# A nanobody against a bacterial DUF2442 domain-containing protein

The target is a DUF2442 domain-containing protein from bacteria.

Target sequence: MKFHKVKDVSALSNLRLNIQFTNGTTKIYDVAPLMQRFSVFKILGDEALFRDVKVEQGGYGIVWNDDLDLSCDEL

Starting nanobody, numbered sequentially along the chain: DVQLQESGGGLVQAGGSLRLSCAASGSILNFYRMGWWRQAPGKEREFVARIFALSTITLADSVKGRFTISIDSAENTLALQMNRLKPEDTAVYYCFAQLDRKYWGQGTQVTVSS

Predicted complex (target, then binder):
């Protein structure tokens, strides 16, 4: 399975993310289904936290805090 | 608090198979990320396999085609089927689960003899 590192991430409205990969492709990722399924993601209803998303060191994923991240192969 | 217990480790000849199981004290369907890591003596713990959101499977390149990860909801266990084992697969295998925080099992030894 081929995965691509994350180059950049930005928060959009309605719990969506614009994710740019190092291979030049982009993806709109919708976080809402994760929030519906898994309670730990419900803290992303806080807009300030949601918008504070960052690319993980090395491009291996995106991170909000020590307990909440998504790896590049999970996006 | 969540507790994870591995089983199924042991000694096996190269080319053989083992099936590891990880039992969880709570419902295994609640974890958004589950998987297996391993650590050989003198080495850093390394990723082996993961299930994300109960559906998306990722395997380390070194085990692709040989290892399969799965969930048995009826038994409330996470399994790792290891086929065509190599001496390089010798390690302590740790079950990993993530819910409100990261949980680790105590590990089960897998030893592959040539």
């Amino acid at each position: 399975m081929k995965f691509h590192k994350v180059k950049d991430v930005s928060a959009l409205s309605n719990l969506r993310l614009n994710i740019q990969f190092t291979n030049g492709t982009t993806k709109i990722y919708d976080v809402a289904p994760l929030m519906q399924r898994f309670s730990v993601f419900k803290i992303l209803g806080d807009e300030a936290l949601f918008r504070d998303v960052k690319v993980e060191q090395g491009g291996y994923g995106i991170v909000w805090n020590d307990d909440l991240d998504l790896s590049c192969d999970e996006l | 608090d969540v507790q994870l217990q591995e089983s199924g480790g042991g000694l096996v000849q190269a080319g053989g198979s083992l099936r590891l199981s990880c039992a969880a004290s709570g419902s295994i369907l609640n974890f958004y990320r589950m998987g297996w890591w391993r650590q050989a003596p003198g080495k850093e713990r390394e990723f082996v396999a993961r299930i994300f959101a109960l559906s998306t499977i990722t395997l380390a390149d070194s085990v692709k085609g040989r290892f399969t990860i799965s969930i048995d909801s009826a038994e409330n266990t996470l399994a790792l089927q290891m086929n065509r084992l190599k001496p390089e697969d010798t390690a302590v295998y740790y079950c990993f689960a993530q819910l409100d925080r990261k949980y680790w099992g105590q590990g089960t030894q897998v030893t592959v003899s040539s």

All structures and changes in binding described here are computed predictions, not measurements.

## The loops near target Phe38 and Asp67

The first mutant changes nanobody alanine 53 to leucine in CDR2 and glutamine 98 to arginine in CDR3. Ala53 rests against target Phe38, while Gln98 grazes target Asp67 and Asp69. Predicted binding is reduced, and the complex cannot be modelled reliably. Either larger side chain might crowd the interface, but their effects cannot be separated.

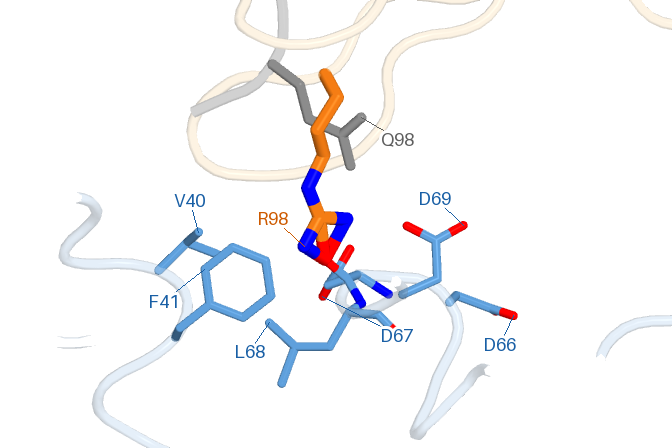
Glutamine 98 to arginine near target Asp67 and Asp69, with the old side chain in gray, the new one in orange and target residues in blue. Each close-up shows one of several predicted models, with close polar atoms joined by dashes; the text goes by what most predictions agree on, which may be fewer bonds.

The next mutant pairs glutamine 98 to arginine with asparagine 30 to leucine. Asn30, in CDR1, only brushes target Phe38. Predicted affinity decreases, again without a dependable binding geometry. The shared arginine is a suspect, although it is never tested alone. The starting design remains the running best.

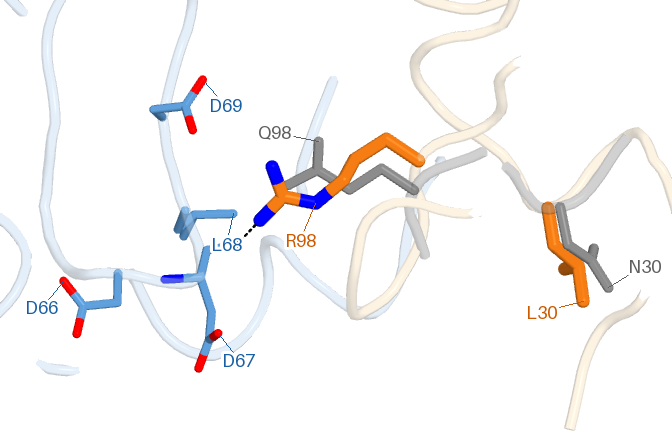
Glutamine 98 to arginine and asparagine 30 to leucine, with target Asp66, Asp67, Leu68 and Asp69.

## The acidic and hydrophobic patches

In CDR2, arginine 50 to lysine alters a residue that forms salt bridges with Asp73 and Glu74 on a target helix. This mutant is predicted to bind much more tightly and becomes the running best. Lys50 keeps the salt bridges, packs against Glu74 and adds a hydrogen bond to target Ser71, while nanobody Thr58 stops packing on Asp73. The compact amino group of lysine probably fits among these polar side chains better than the broad guanidinium of arginine.

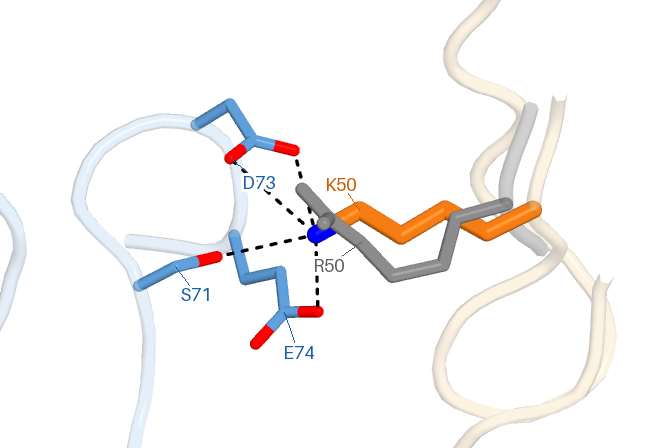
Arginine 50 to lysine beside target Ser71, Asp73 and Glu74.

Tyrosine 32 to glycine removes a CDR1 ring that lies against target Phe38, Val40 and Phe41 and hydrogen-bonds to the backbone of target Asp67. Predicted affinity falls sharply, and no reliable complex emerges. Glycine has no side chain to cover this hydrophobic patch, and it may also loosen the loop.

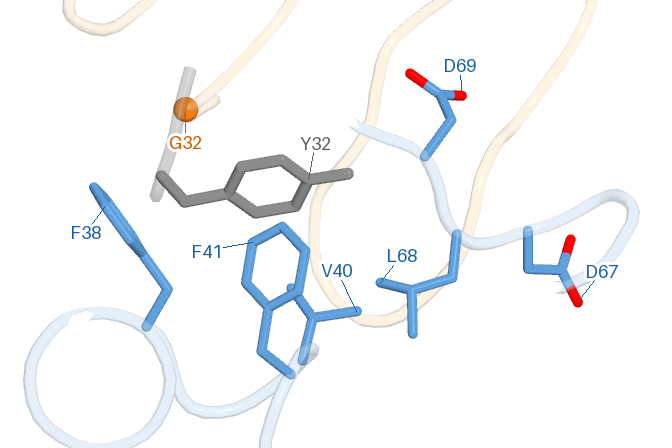
Tyrosine 32 to glycine near target Phe38, Val40, Phe41 and Asp67.

Next door, nanobody Arg33 forms salt bridges with target Asp69 and Glu74 and a hydrogen bond to the Asp69 backbone. Changing arginine 33 to asparagine has a strongly negative predicted effect, leaving the nanobody's placement uncertain. Asparagine is short and neutral, so it presumably can neither span these carboxylates nor offset their charge.

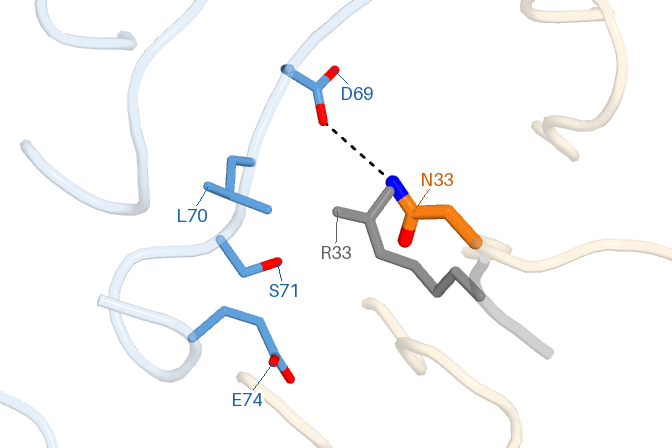
Arginine 33 to asparagine near target Asp69, Leu70, Ser71 and Glu74.

Phenylalanine 52 to leucine replaces a CDR2 ring that packs against target Leu34, Leu70 and Glu74. Predicted binding is greatly reduced. Leu52 retains only the Glu74 contact. Nanobody Tyr32 now reaches Leu34, Leu70 and Glu74 but gives up Val40 and the Asp67 backbone, and nanobody Leu54 loses target Phe38. Hydrophobicity alone seems insufficient: the size and flat shape of the ring probably keep its neighbours in place.

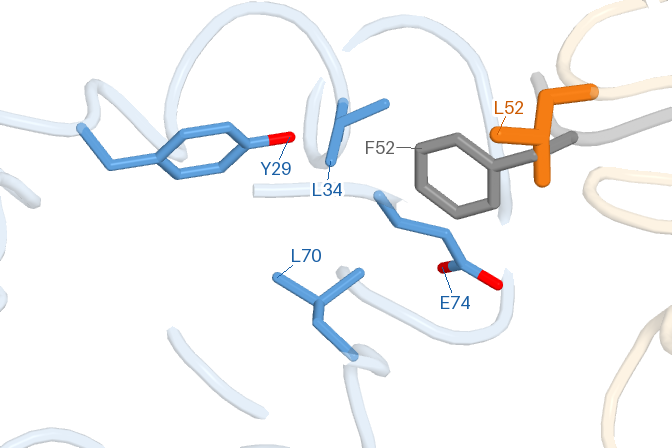
Phenylalanine 52 to leucine among target Tyr29, Leu34, Leu70 and Glu74.

A double mutant combines tyrosine 32 to arginine with arginine 33 to leucine, altering both the ring on the target's hydrophobic patch and the charge beside its Asp69 and Glu74. It is predicted to bind far more weakly, and its orientation is unresolved. Placing a charge by a nonpolar surface and a nonpolar group by carboxylates could be costly at either position.

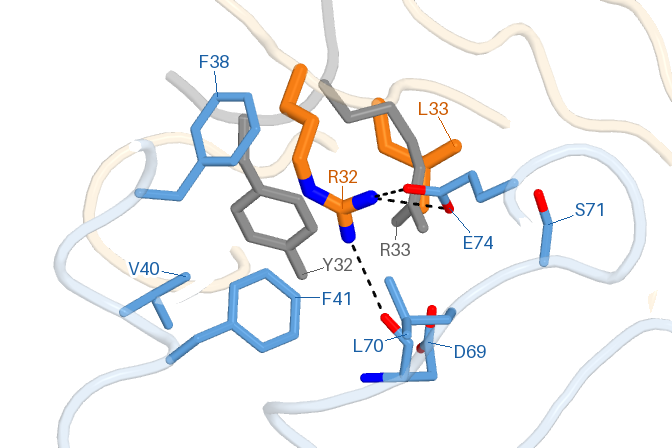
Tyrosine 32 to arginine and arginine 33 to leucine, with target Phe38, Val40, Phe41, Asp69 and Glu74.

## CDR3 and the contacts around target Glu74

In CDR3, leucine 99 to tryptophan enlarges a side chain that leans on target Val40. Predicted binding is essentially unchanged, so the Lys50 design stays the running best. Trp99 touches the same valine and finds no new partner, suggesting that there is room here but little to gain from filling it.

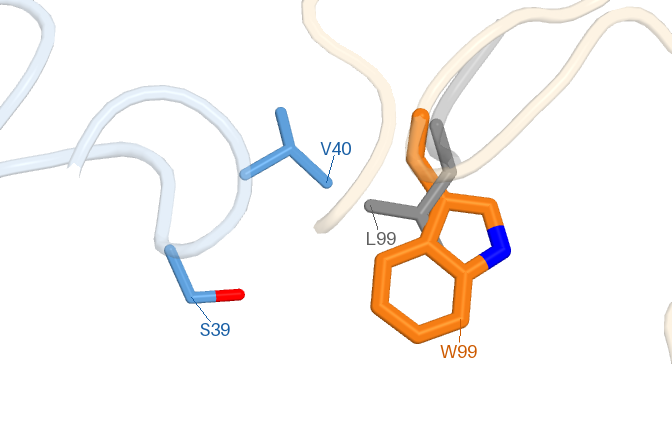
Leucine 99 to tryptophan beside target Ser39 and Val40.

Arginine 33 to alanine and leucine 54 to glycine together trim the side chains that engage target Asp69 and Glu74 and target Phe38, respectively. Predicted affinity decreases. Neither new residue holds a steady contact, and the nanobody shifts: its Lys50 loses the salt bridges, its Phe52 leaves target Leu34, and its framework residues Trp37, Arg45 and Phe47 meet target Gln57 or Tyr60. The lost side chains probably helped fix the orientation, though their separate contributions are unknown.

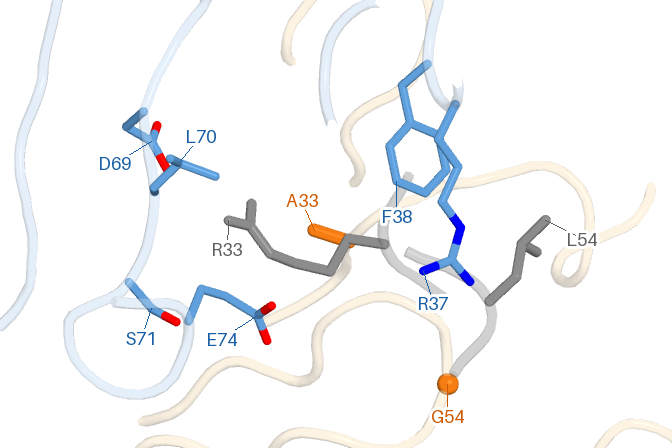
Arginine 33 to alanine and leucine 54 to glycine, with target Arg37, Phe38, Asp69 and Glu74.

Arginine 33 to lysine keeps the positive charge facing target Asp69 and Glu74. The predicted effect is negative. Lys33 preserves the salt bridges and packs on Glu74, but the hydrogen bond to the Asp69 backbone disappears. Arginine's branched tip can engage carboxylates and backbone at once, which may explain why this position prefers it while position 50 prefers lysine.

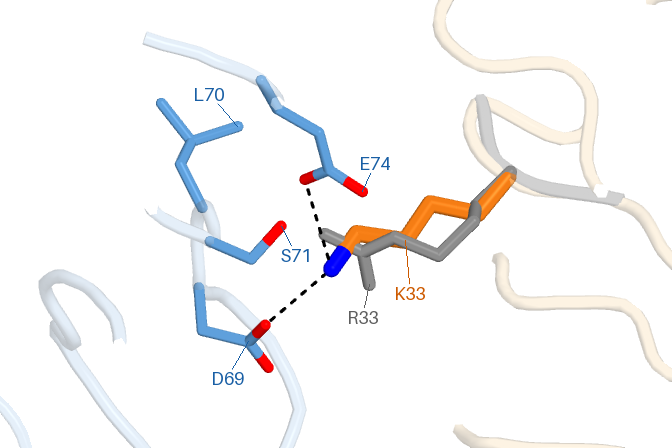
Arginine 33 to lysine near target Asp69, Ser71 and Glu74.

Back in CDR3, arginine 101 to tyrosine changes a residue in only glancing contact with target Asp67. Predicted affinity falls. Tyr101 has no steady partner, and nanobody Tyr32 and Gln98 lose their hydrogen bonds to the Asp67 backbone. The arginine may help through longer-range attraction to this acidic loop, or by supporting the shape of CDR3.

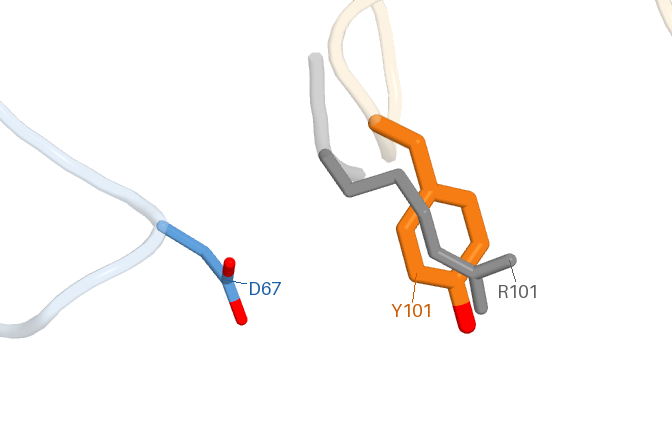
Arginine 101 to tyrosine near target Asp67.

Phenylalanine 52 to arginine puts a charged side chain where the ring meets target Leu34, Leu70 and Glu74. The result is a large decrease in predicted affinity. Like leucine, arginine packs only on Glu74. Nanobody Tyr32 again trades the Asp67 backbone for Leu70 and Glu74, and nanobody Leu54 loses target Phe38. A nearby carboxylate apparently cannot compensate for losing the ring's fit against the target leucines.

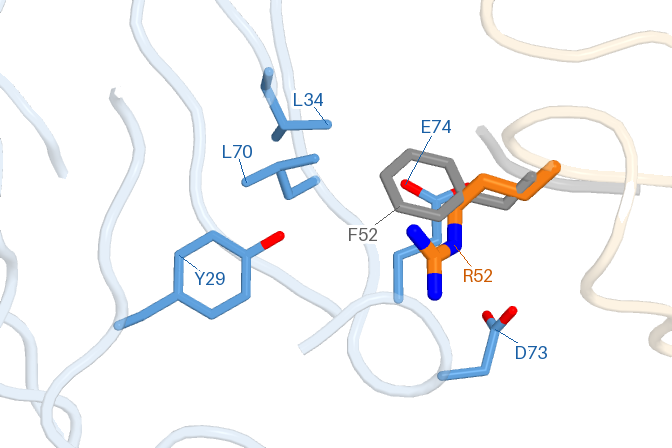
Phenylalanine 52 to arginine among target Leu34, Leu70, Asp73 and Glu74.

## The edges of CDR1 and CDR3

Nanobody Leu29, in CDR1, lies just within reach of target Phe38. Changing leucine 29 to histidine leaves predicted binding about the same. His29 makes an equally faint contact, as would be expected of a position on the rim of the interface.

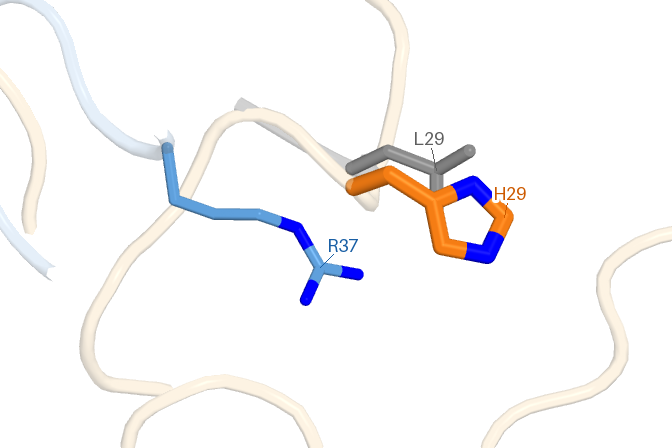
Leucine 29 to histidine near target Arg37.

Glutamine 98 to tyrosine replaces a side chain that, in the running best, hydrogen-bonds to the backbone of target Asp67. Predicted affinity shows no clear change, although Tyr98 makes no lasting target contact. The hydrogen bond therefore seems dispensable, and bulk alone is an unlikely explanation for any harm done by arginine here.

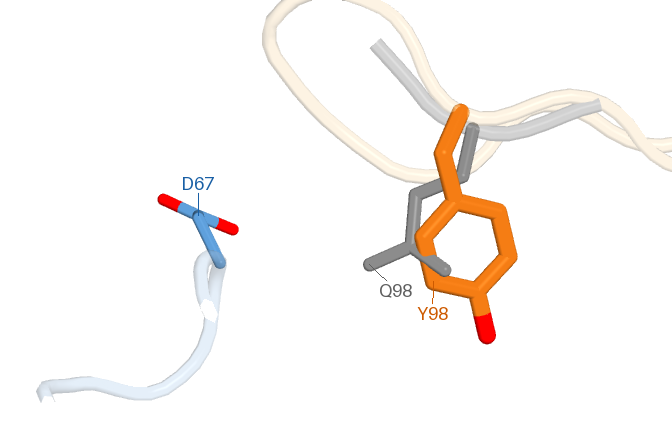
Glutamine 98 to tyrosine near target Asp67.

Leucine 29 to glutamine places a flexible polar group at the marginal contact with target Phe38. The predicted effect is neutral. Gln29 still only skims the ring, so the hydrophobicity of leucine appears to add little. The running best still differs from the start only by Lys50.

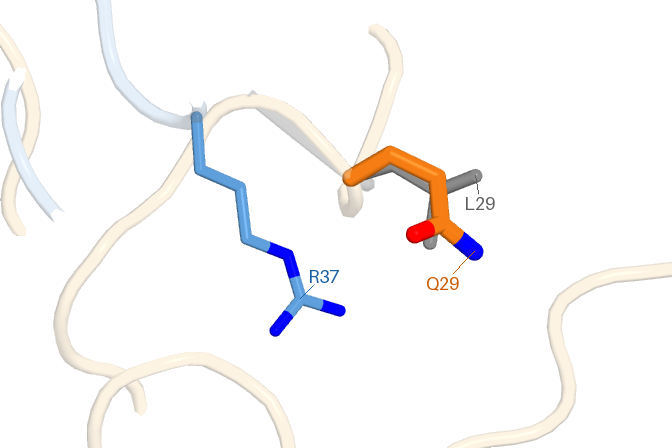
Leucine 29 to glutamine near target Arg37.

## The surface around target Phe38 and Val40

Tyrosine 32 to arginine now comes alone, replacing the ring on target Phe38, Val40 and Phe41 while nanobody Arg33 stays in place. Predicted binding is severely reduced, and the model settles on no trustworthy arrangement. This mutation is thus enough by itself to disrupt the predicted complex. Despite the acidic residues nearby, the site seems to need a nonpolar ring.

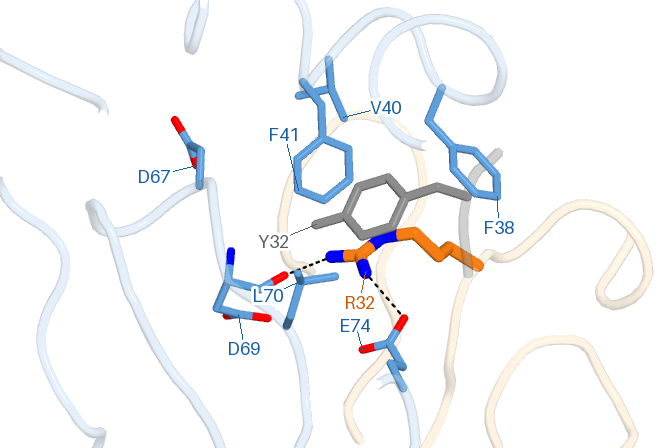
Tyrosine 32 to arginine near target Phe38, Val40, Phe41 and Asp67.

Aspartate 100 to glycine removes a CDR3 carboxylate that sits loosely by target Val40 and Asp67. Predicted affinity rises, and this mutant becomes the running best. Gly100 lightly touches those residues and target Asp66, while nanobody Gln98 loses its hydrogen bond to Asp67. The contacts do not account for the gain. Relief of repulsion from the acidic loop is plausible, as is greater backbone freedom.

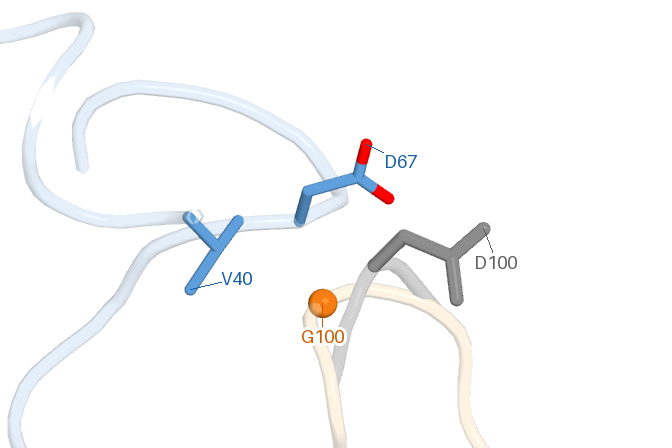
Aspartate 100 to glycine near target Val40 and Asp67.

The next mutant combines tyrosine 32 to phenylalanine with leucine 99 to serine. Tyr32 covers the target's hydrophobic patch and bonds to its Asp67 backbone, whereas Leu99 by now only grazes target Val40. Predicted binding is improved, and both mutations enter the running best. Phe32 keeps the packing on target Phe38, Val40 and Phe41 without the hydrogen bond, and Ser99 stays marginal. The ring thus appears to matter more than the hydroxyl, but neither mutation can be credited alone.

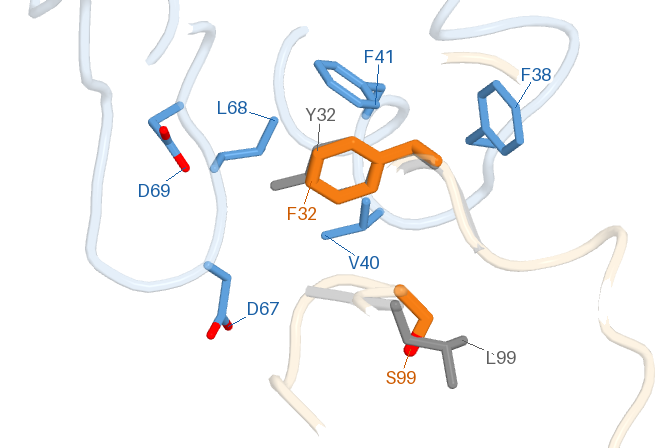
Tyrosine 32 to phenylalanine and leucine 99 to serine, with target Phe38, Val40, Phe41 and Asp67.

Leucine 29 to serine and alanine 53 to glycine shrink residues that respectively brush and pack against target Phe38. Predicted binding is effectively unchanged, and the pair is not carried forward. Ser29 remains peripheral, Gly53 exchanges the packing for a backbone hydrogen bond to target Arg37, and nanobody Thr58 packs on target Asp73 again. These small gains and losses may cancel.

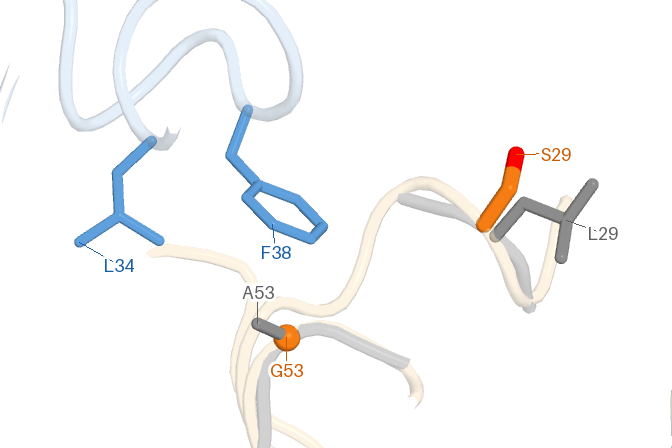
Alanine 53 to glycine and leucine 29 to serine, with target Leu34 and Phe38.

## The complex as a whole

The best design overall carries Phe32, Lys50, Ser99 and Gly100. Its interface is modelled with confidence, and it is predicted to bind much more tightly than the starting nanobody.

Final sequence: DVQLQESGGGLVQAGGSLRLSCAASGSILNFFRMGWWRQAPGKEREFVAKIFALSTITLADSVKGRFTISIDSAENTLALQMNRLKPEDTAVYYCFAQSGRKYWGQGTQVTVSS

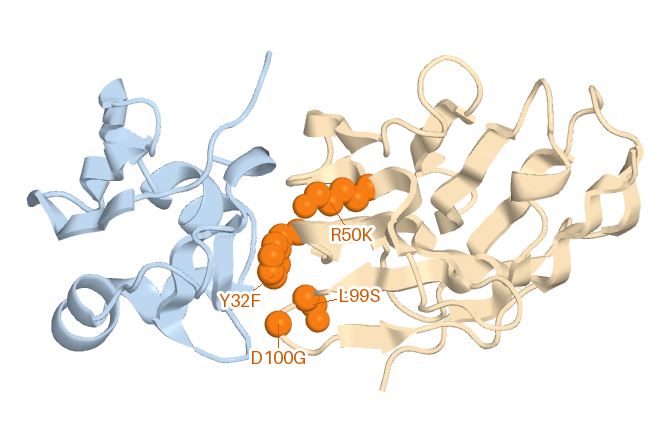
The final complex, with the target in pale blue, the nanobody in pale orange and the side chains that differ from the start as orange spheres.

## What this target wants from a binder

The predictions favor aromatic rings on the target's hydrophobic surface. Nanobody position 32 needs a ring against target Phe38, Val40 and Phe41, and it can do without a hydroxyl. Position 52 favors phenylalanine against target Leu34, Leu70 and Glu74. Nanobody Ala53 and Leu54 add packing on Phe38, though neither is tested alone.

Along the acidic patch, the predictions favor positive side chains chosen by shape: arginine at position 33 for target Asp69 and Glu74, and lysine at position 50 for target Ser71, Asp73 and Glu74. Nanobody Thr58 supplies a further hydrogen bond to Asp73. Near the target's Asp66 and Asp67, glycine is preferred to aspartate at position 100, and arginine to tyrosine at 101. Positions 29 and 99 accept varied side chains.

The changes to avoid, according to the predictions, are removing either aromatic ring, putting a charge in its place, and replacing Arg33, even with lysine. Arginine at position 98 also deserves caution, although the evidence against it comes only from double mutants.